# Recognition of adenine phosphoribosyltransferase by a minibinder

A tyrosine on a loop of adenine phosphoribosyltransferase from Nocardioides sp. was the landmark of this site, offering a 93-residue minibinder both an aromatic ring and hydrogen-bonding groups. All structures and binding changes described here were computed, not measured in a laboratory.

Target: MTLPGPEAPGLSEALALIADVPDFPQPGILFKDITPLLAEHAALEAVVAALAAPGRDQTGAPVVDKVLGMESRGFILGAPVALALGVGFVPVRKAGKLPRATYAVSYALEYGEATLEVHQDALEPGDRVLLVDDVLATGGTARATIDLVEKCGASVHAVAILMELGFLPGREALGTVPLTTLLTV

Starting binder: MKKLTKKKKKEAQKYMKEAHDKFMKENPGLLEDDPGDNYIDDINKMFDYMRKYLKKFGINLDDVSYEDLREIFLNDPKLRLIPVAAYLFFLSR

In silico complex, binder last:
């Protein structure tokens, strides 16, 4: 199977499978259901290829050493992207969910704070990572993950996101780190 | 669903902002960038709180049109965080 680059005709069809569910779970909320996309092999392949593309150079060779997926839905797309790139997958989780020694970063939320963790042995100094997630909202989790990766002595090569919430300033939170989004809503 | 007059919409927005702010201060970190395992339950708790709060001012949240609710949510920098929480949640059982 081959997936075309940024002009892939199959990607648009794949993204169209995302279903809108208004007033779920409560009035005024628009739920974006990606499960119809995940359930169609060709659509899933198209999305995975598009998310993997920022991890490749112009020849198609991987230029990252790991793919990181952020708690918890980032695991769904992150692992297949890692597989497509021929590299390992590393989960980033909220505090208390990983079973071995971790590095951690805490960050402020609009209301309160959160802490993200990664296993101490998951990244090596000099590793280049691709961050993958399904949604970019405020960008807080992605920003904190970038900071955590840098704390490990690694670097974030790019961030690849299925869906950007355009009414929130998530893109701005990522600063100069290259960002690819497949859909903006 | 009923469309609100301009005055009623402004009133609803005011009390929804107050209710939301109070709820979020009592439940820090809930419903932000990375929803927890109990996302649906947490959304339901916030809306239950908001309904009770608004009822004291003669506003029934369930009578407000989808369009008016979306406008109210998206035009406030804190209330628009509510739509963020509206995505597929499947790592909890």

The binder's first helix and the following loop surrounded that residue, target Tyr111. Helices 2 and 3 lay along the target's Asp23–Ile29 loop, and helix 4 reached a nonpolar patch around target Leu165 and Leu168. Each candidate was made from the running best, initially the starting binder.

## 1. R70W

Binder Arg70, in helix 3, rested against target Gly28. Its replacement by tryptophan was disfavored by the calculation. Trp70 found no lasting partner, the binder shifted, and a backbone hydrogen bond to target Tyr111 was lost. A rigid ring may have fitted poorly beside the target loop.

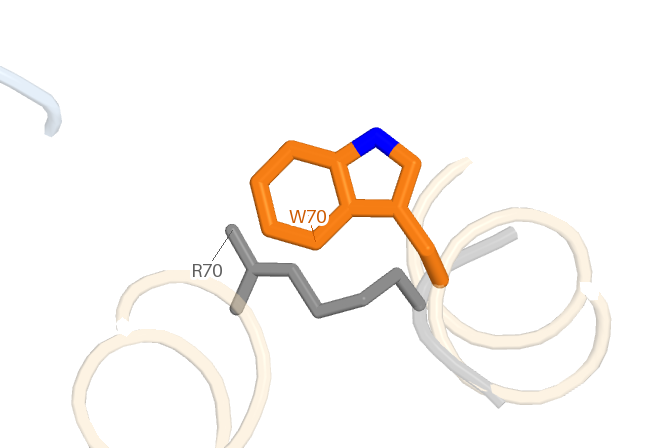
R70W, with the old side chain gray and the new one orange; target residues, otherwise blue, are too distant to appear. Here and below, any dashes link polar atoms that lie close in one sampled model; the description keeps to bonds found in a majority of the models.

## 2. L74F and A86E

Binder Leu74 in helix 3 touched target Phe167, and Ala86 in helix 4 touched target Ile29. Predicted affinity decreased sharply, and the binder could not be placed reliably. A carboxylate facing nonpolar surface was a plausible cause, though neither replacement was tested alone.

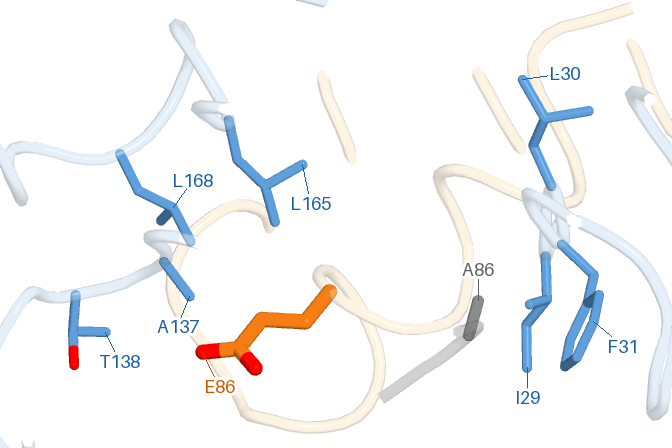
A86E overlaid on the earlier pose, near target Ile29, Leu165 and Leu168.

## 3. G36L and A86M

Gly36, in a binder loop, grazed target Lys94, while binder Ala86 met target Ile29. This candidate came out behind in the prediction. Leu36 reached target Arg73 and Val135, and Met86 met target Lys32, but a hydrogen bond to the backbone of target Thr138 disappeared. The added bulk may have disturbed the existing fit.

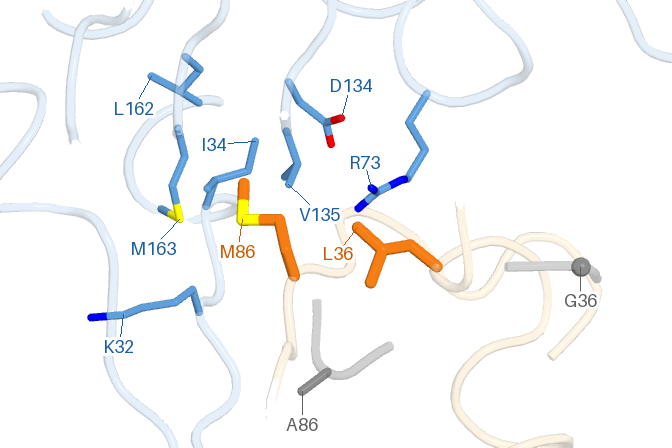
G36L and A86M with target Lys32, Arg73 and Val135.

## 4. L69G and V84E

Binder Leu69 in helix 3 covered target Pro27 and Gly28; Val84 in helix 4 lay against target Leu165 and Leu168. The replacements were expected to reduce affinity. Neither new residue kept a steady contact, probably because glycine lacks a side chain and glutamate is a poor partner for leucines.

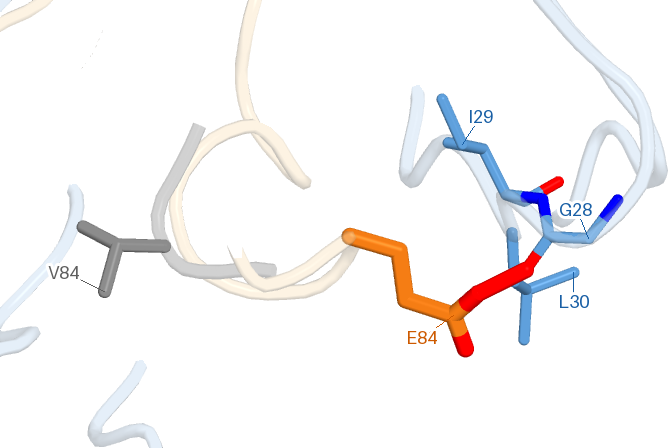
V84E beside target Gly28, Ile29 and Leu30.

## 5. P28I and Y66K

Pro28, in a binder loop, leaned on target Tyr111, and Tyr66 in helix 3 on target Asp23 and Gly28. The pair was predicted to be strongly deleterious. No dependable binding geometry emerged; losing either the proline's rigidity or the aromatic ring could have been responsible.

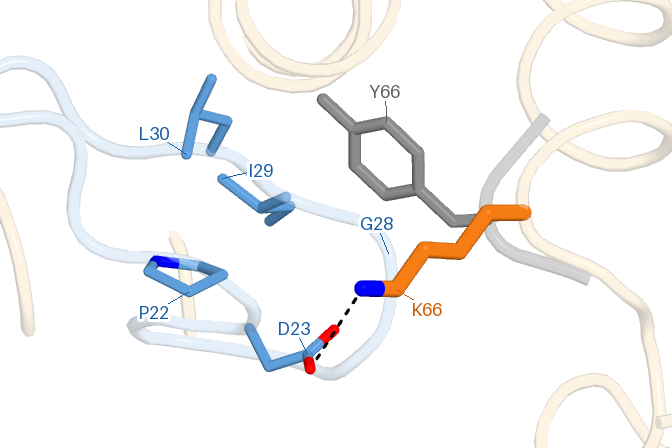
Y66K with target Pro22, Asp23, Gly28 and Leu30.

## 6. F47K and L88A

Binder Phe47 in helix 2 spanned target Gln26, Pro27 and Ile29, while Leu88 in helix 4 touched target Ile34. The candidate fell far behind in the prediction, and its placement was uncertain. Losing the ring over the target loop may have mattered, but the two effects could not be separated.

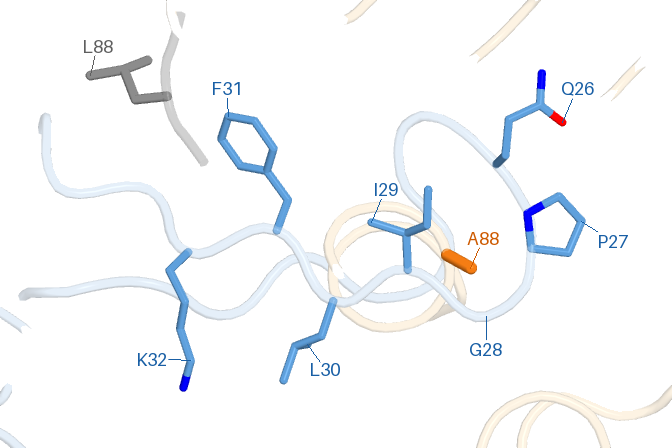
L88A overlaid on the earlier pose, with target residues Gln26 through Lys32.

## 7. D34L and Y87D

Asp34, in a binder loop, formed a salt bridge with target Lys94, and Tyr87 in helix 4 contacted target Lys32 and Leu165. Predicted affinity decreased. Leu34 had no stable partner, and Asp87 only brushed target Ile29, suggesting that charge pairing and aromatic packing had been lost for little return.

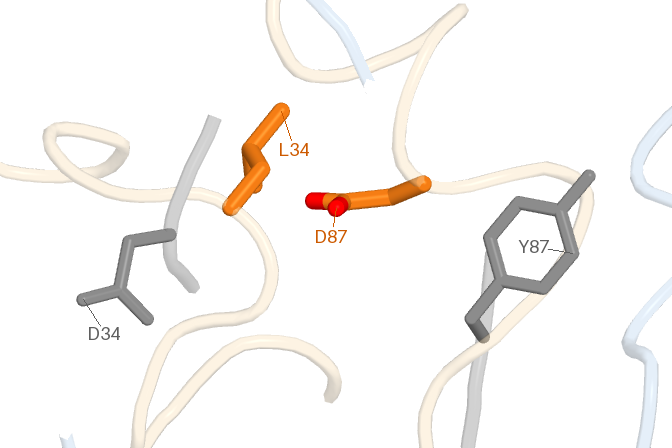
D34L and Y87D, with no target residue near enough to show.

## 8. D62V and R70F

Asp62, in a binder loop, lay just within reach of target Pro27, and binder Arg70 adjoined target Gly28. The calculation disfavored this candidate. Both positions lost contact, as did binder Phe47 with target Pro27. As with tryptophan, an aromatic ring at position 70 seemed ill suited.

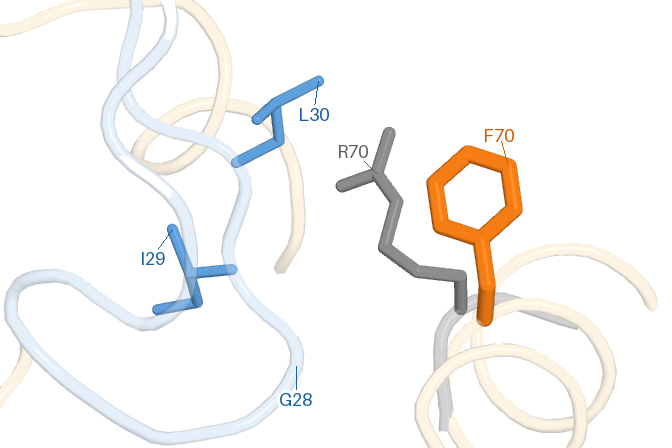
R70F near target Gly28, Ile29 and Leu30.

## 9. Y66D, V84T and L91K

Binder Tyr66 contacted target Asp23 and Gly28, Val84 contacted target Leu165 and Leu168, and Leu91 in helix 4 had no regular partner. These replacements were expected to reduce affinity greatly, and no reliable complex was obtained. Repulsion between Asp66 and target Asp23 was one possible contributor.

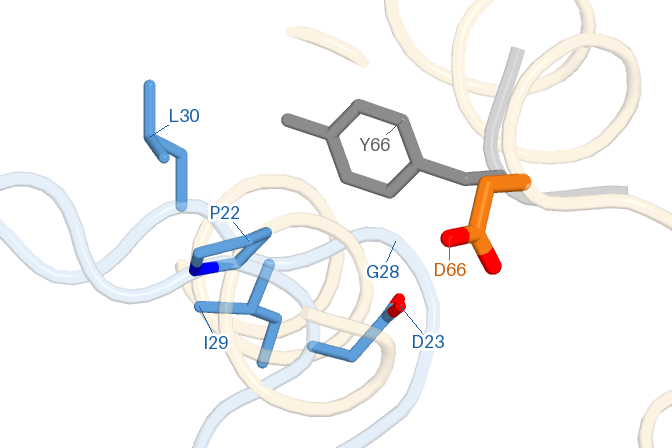
Y66D overlaid on the earlier pose, near target Pro22, Asp23 and Gly28.

## 10. Y66F and R93L

Binder Tyr66 sat against target Asp23 and Gly28, whereas the terminal Arg93 made no sustained contact. Predicted affinity increased, and this candidate became the running best. Phe66 kept those partners and added target Pro22 and Leu30, while Leu93 remained free. Removing the hydroxyl probably let the ring settle against nonpolar surface, although R93L may also have contributed.

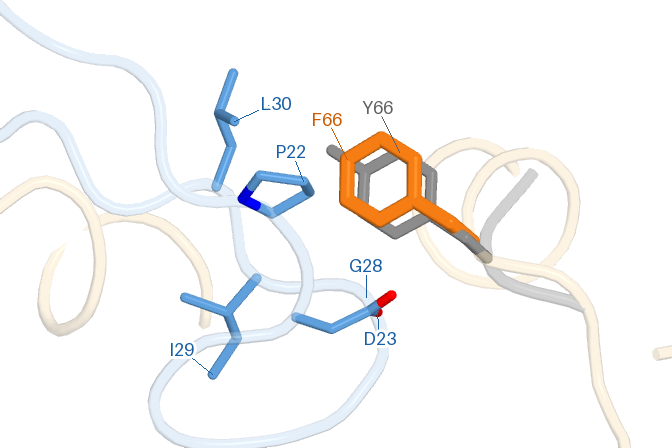
Y66F with target Pro22, Asp23, Gly28 and Leu30.

## 11. L74K

Binder Leu74 lay against the ring of target Phe167. Lysine here was predicted to be deleterious. The contact vanished, the binder moved, and its Asp34 lost the salt bridge to target Lys94. The leucine's nonpolar contact may have helped orient the whole binder.

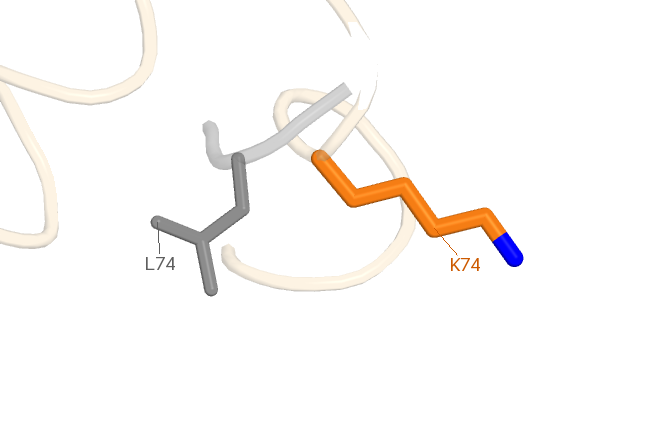
L74K, with no target residue within drawing distance.

## 12. D37T, R51M and A86K

Asp37, in a binder loop, hydrogen-bonded to target Ser72 and paired with target Lys97. Binder Arg51 in helix 2 hydrogen-bonded to target Gln26, and Ala86 touched target Ile29. The calculation strongly disfavored the combination and gave no trustworthy placement. Lost polar bonds or a bulky charge at position 86 could each explain this.

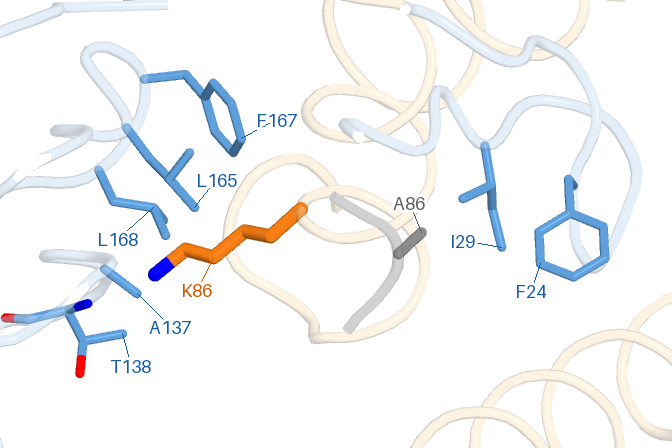
A86K overlaid on the earlier pose, among target Phe24, Ile29, Leu165 and Phe167.

## 13. I43L and F90S

Binder Ile43 in helix 2 contacted target Pro25 and Gln26; Phe90 in helix 4 skimmed target Phe31, Asp33, Ile34 and Thr35. The pair was predicted to be neutral and was not retained. Leu43 kept the same partners and Ser90 stayed marginal, suggesting that the ring at position 90 had contributed little.

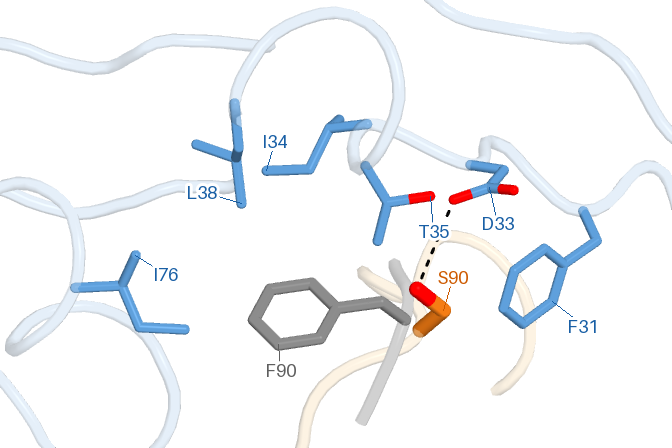
F90S near target Phe31, Asp33, Ile34 and Thr35.

## 14. F66Y, Y87F and L88P

Binder Phe66 covered target Pro22, Asp23, Gly28 and Leu30. Binder Tyr87 met target Lys32 and Leu165, and Leu88 lightly touched target Phe31, Lys32 and Arg73. The candidate came out behind in the prediction. Tyr66 gave up target Pro22 and Leu30, Phe87 moved to target Phe167, and Pro88 grazed target Phe31. Reduced packing or proline's strain on helix 4 may have been the cause.

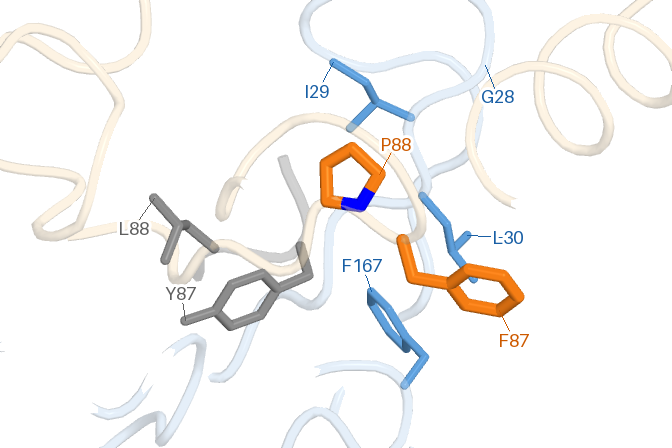
Y87F and L88P with target Gly28, Ile29, Leu30 and Phe167.

## 15. L69V

Binder Leu69 rested on target Pro27 and Gly28. With valine, predicted affinity decreased. The partners were unchanged, so the contacts did not explain the result; perhaps the shorter, β-branched side chain suited the helix less well.

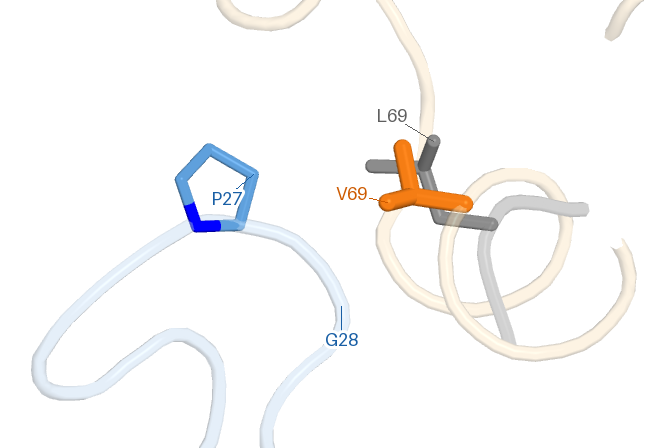
L69V beside target Pro27 and Gly28.

## 16. F47Y, R70Q and F90S

Binder Phe47 lay across target Gln26, Pro27 and Ile29, Arg70 touched target Gly28, and Phe90 skimmed the surface around target Phe31. The calculation favored this candidate, which became the running best. Tyr47 kept the ring's contacts and hydrogen-bonded to the backbone of target Pro27, Gln70 bonded to that of target Gly28, and Ser90 had no steady partner. Since F90S had appeared in a neutral candidate, the new bonds were the likelier explanation, though neither was isolated.

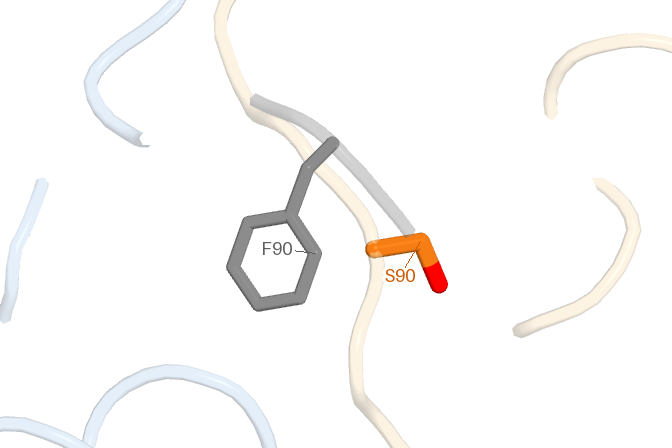
F90S, with no target residue close enough to appear.

## 17. L74V and R80F

Binder Leu74 touched target Phe167, while Arg80 in helix 4 hydrogen-bonded to that residue's backbone and lay against target Leu168. The replacements were expected to reduce affinity. Both positions disengaged, and binder Tyr87 lost target Leu165 and Phe167. Valine may have been too short, and a phenyl ring could not supply arginine's hydrogen bond.

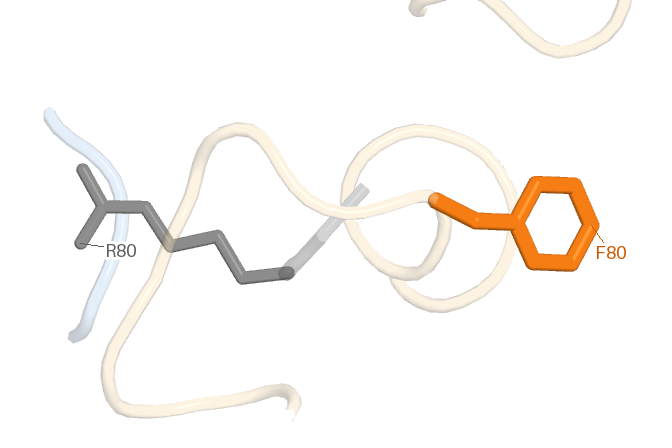
R80F, with no target residue in drawing range.

## 18. L88K

In the running best, binder Leu88 contacted target Val135. Lysine was predicted to be beneficial and was kept. Lys88 only brushed target Arg73, Asp134, Val135 and Ala137. Elsewhere, binder Asp33 gained a salt bridge to target Lys94, binder Asp21 and Lys78 settled against target Tyr111, and binder Gln70 lost its hydrogen bond. Attraction to target Asp134 or these distant adjustments may have helped, but the local contacts gave no clear reason.

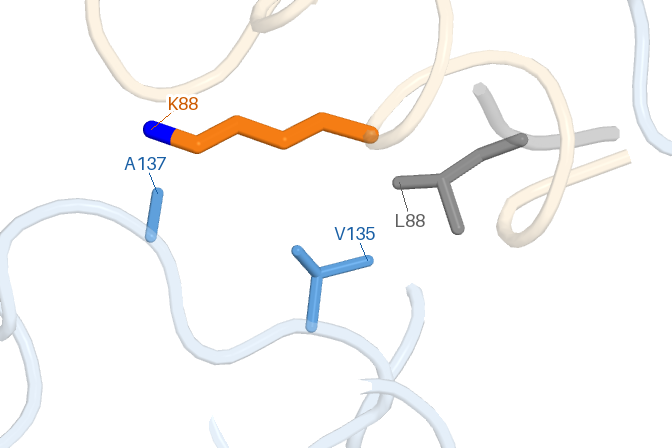
L88K near target Val135 and Ala137.

## What the target wants from a binder

Candidate 18 was the best overall, far ahead of the starting binder in the prediction. It carried F47Y, Y66F, R70Q, L88K, F90S and R93L.

Final binder: MKKLTKKKKKEAQKYMKEAHDKFMKENPGLLEDDPGDNYIDDINKMYDYMRKYLKKFGINLDDVSFEDLQEIFLNDPKLRLIPVAAYKFSLSL

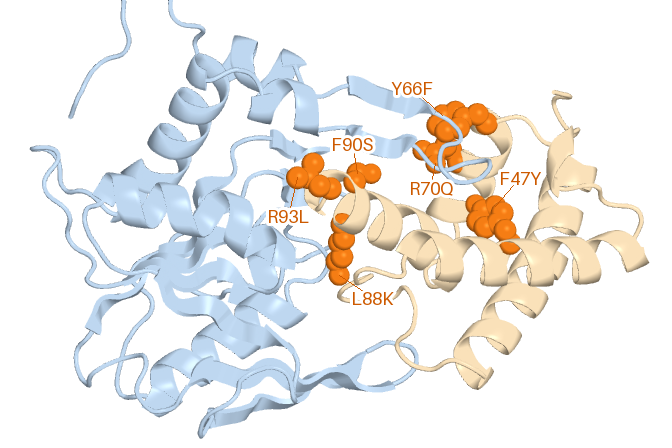
The final complex, with the target pale blue, the binder pale orange and side chains that differ from the start as orange spheres.

The predictions favored close cover of the target's Pro22–Leu30 segment, with phenylalanine at binder position 66, leucine at 69, and tyrosine at 47, which combined ring packing with a bond to the target backbone. Binder Asn44 and Arg51 hydrogen-bonded to target Gln26, and position 70 accommodated flexible, polar side chains better than aromatic ones.

At the target's Leu165, Phe167 and Leu168 patch, the favored designs kept the nonpolar surfaces of binder Leu74, Val84 and Tyr87, along with the long side chain of Arg80. Target Tyr111 was held by binder Asp21, Met24, Lys25, Gly29 and Glu32, although these were never varied. Binder position 88 did better with lysine than leucine, and position 90 accepted serine, which in the final model bonded to the backbone of target Lys32.

The calculations argued against shortening binder Leu69, placing a charge at 74 or putting a ring at 70. On weaker evidence from combined replacements, they also disfavored charges at 47, 66, 84 and 87, side chains larger than alanine at 86, and proline at 88.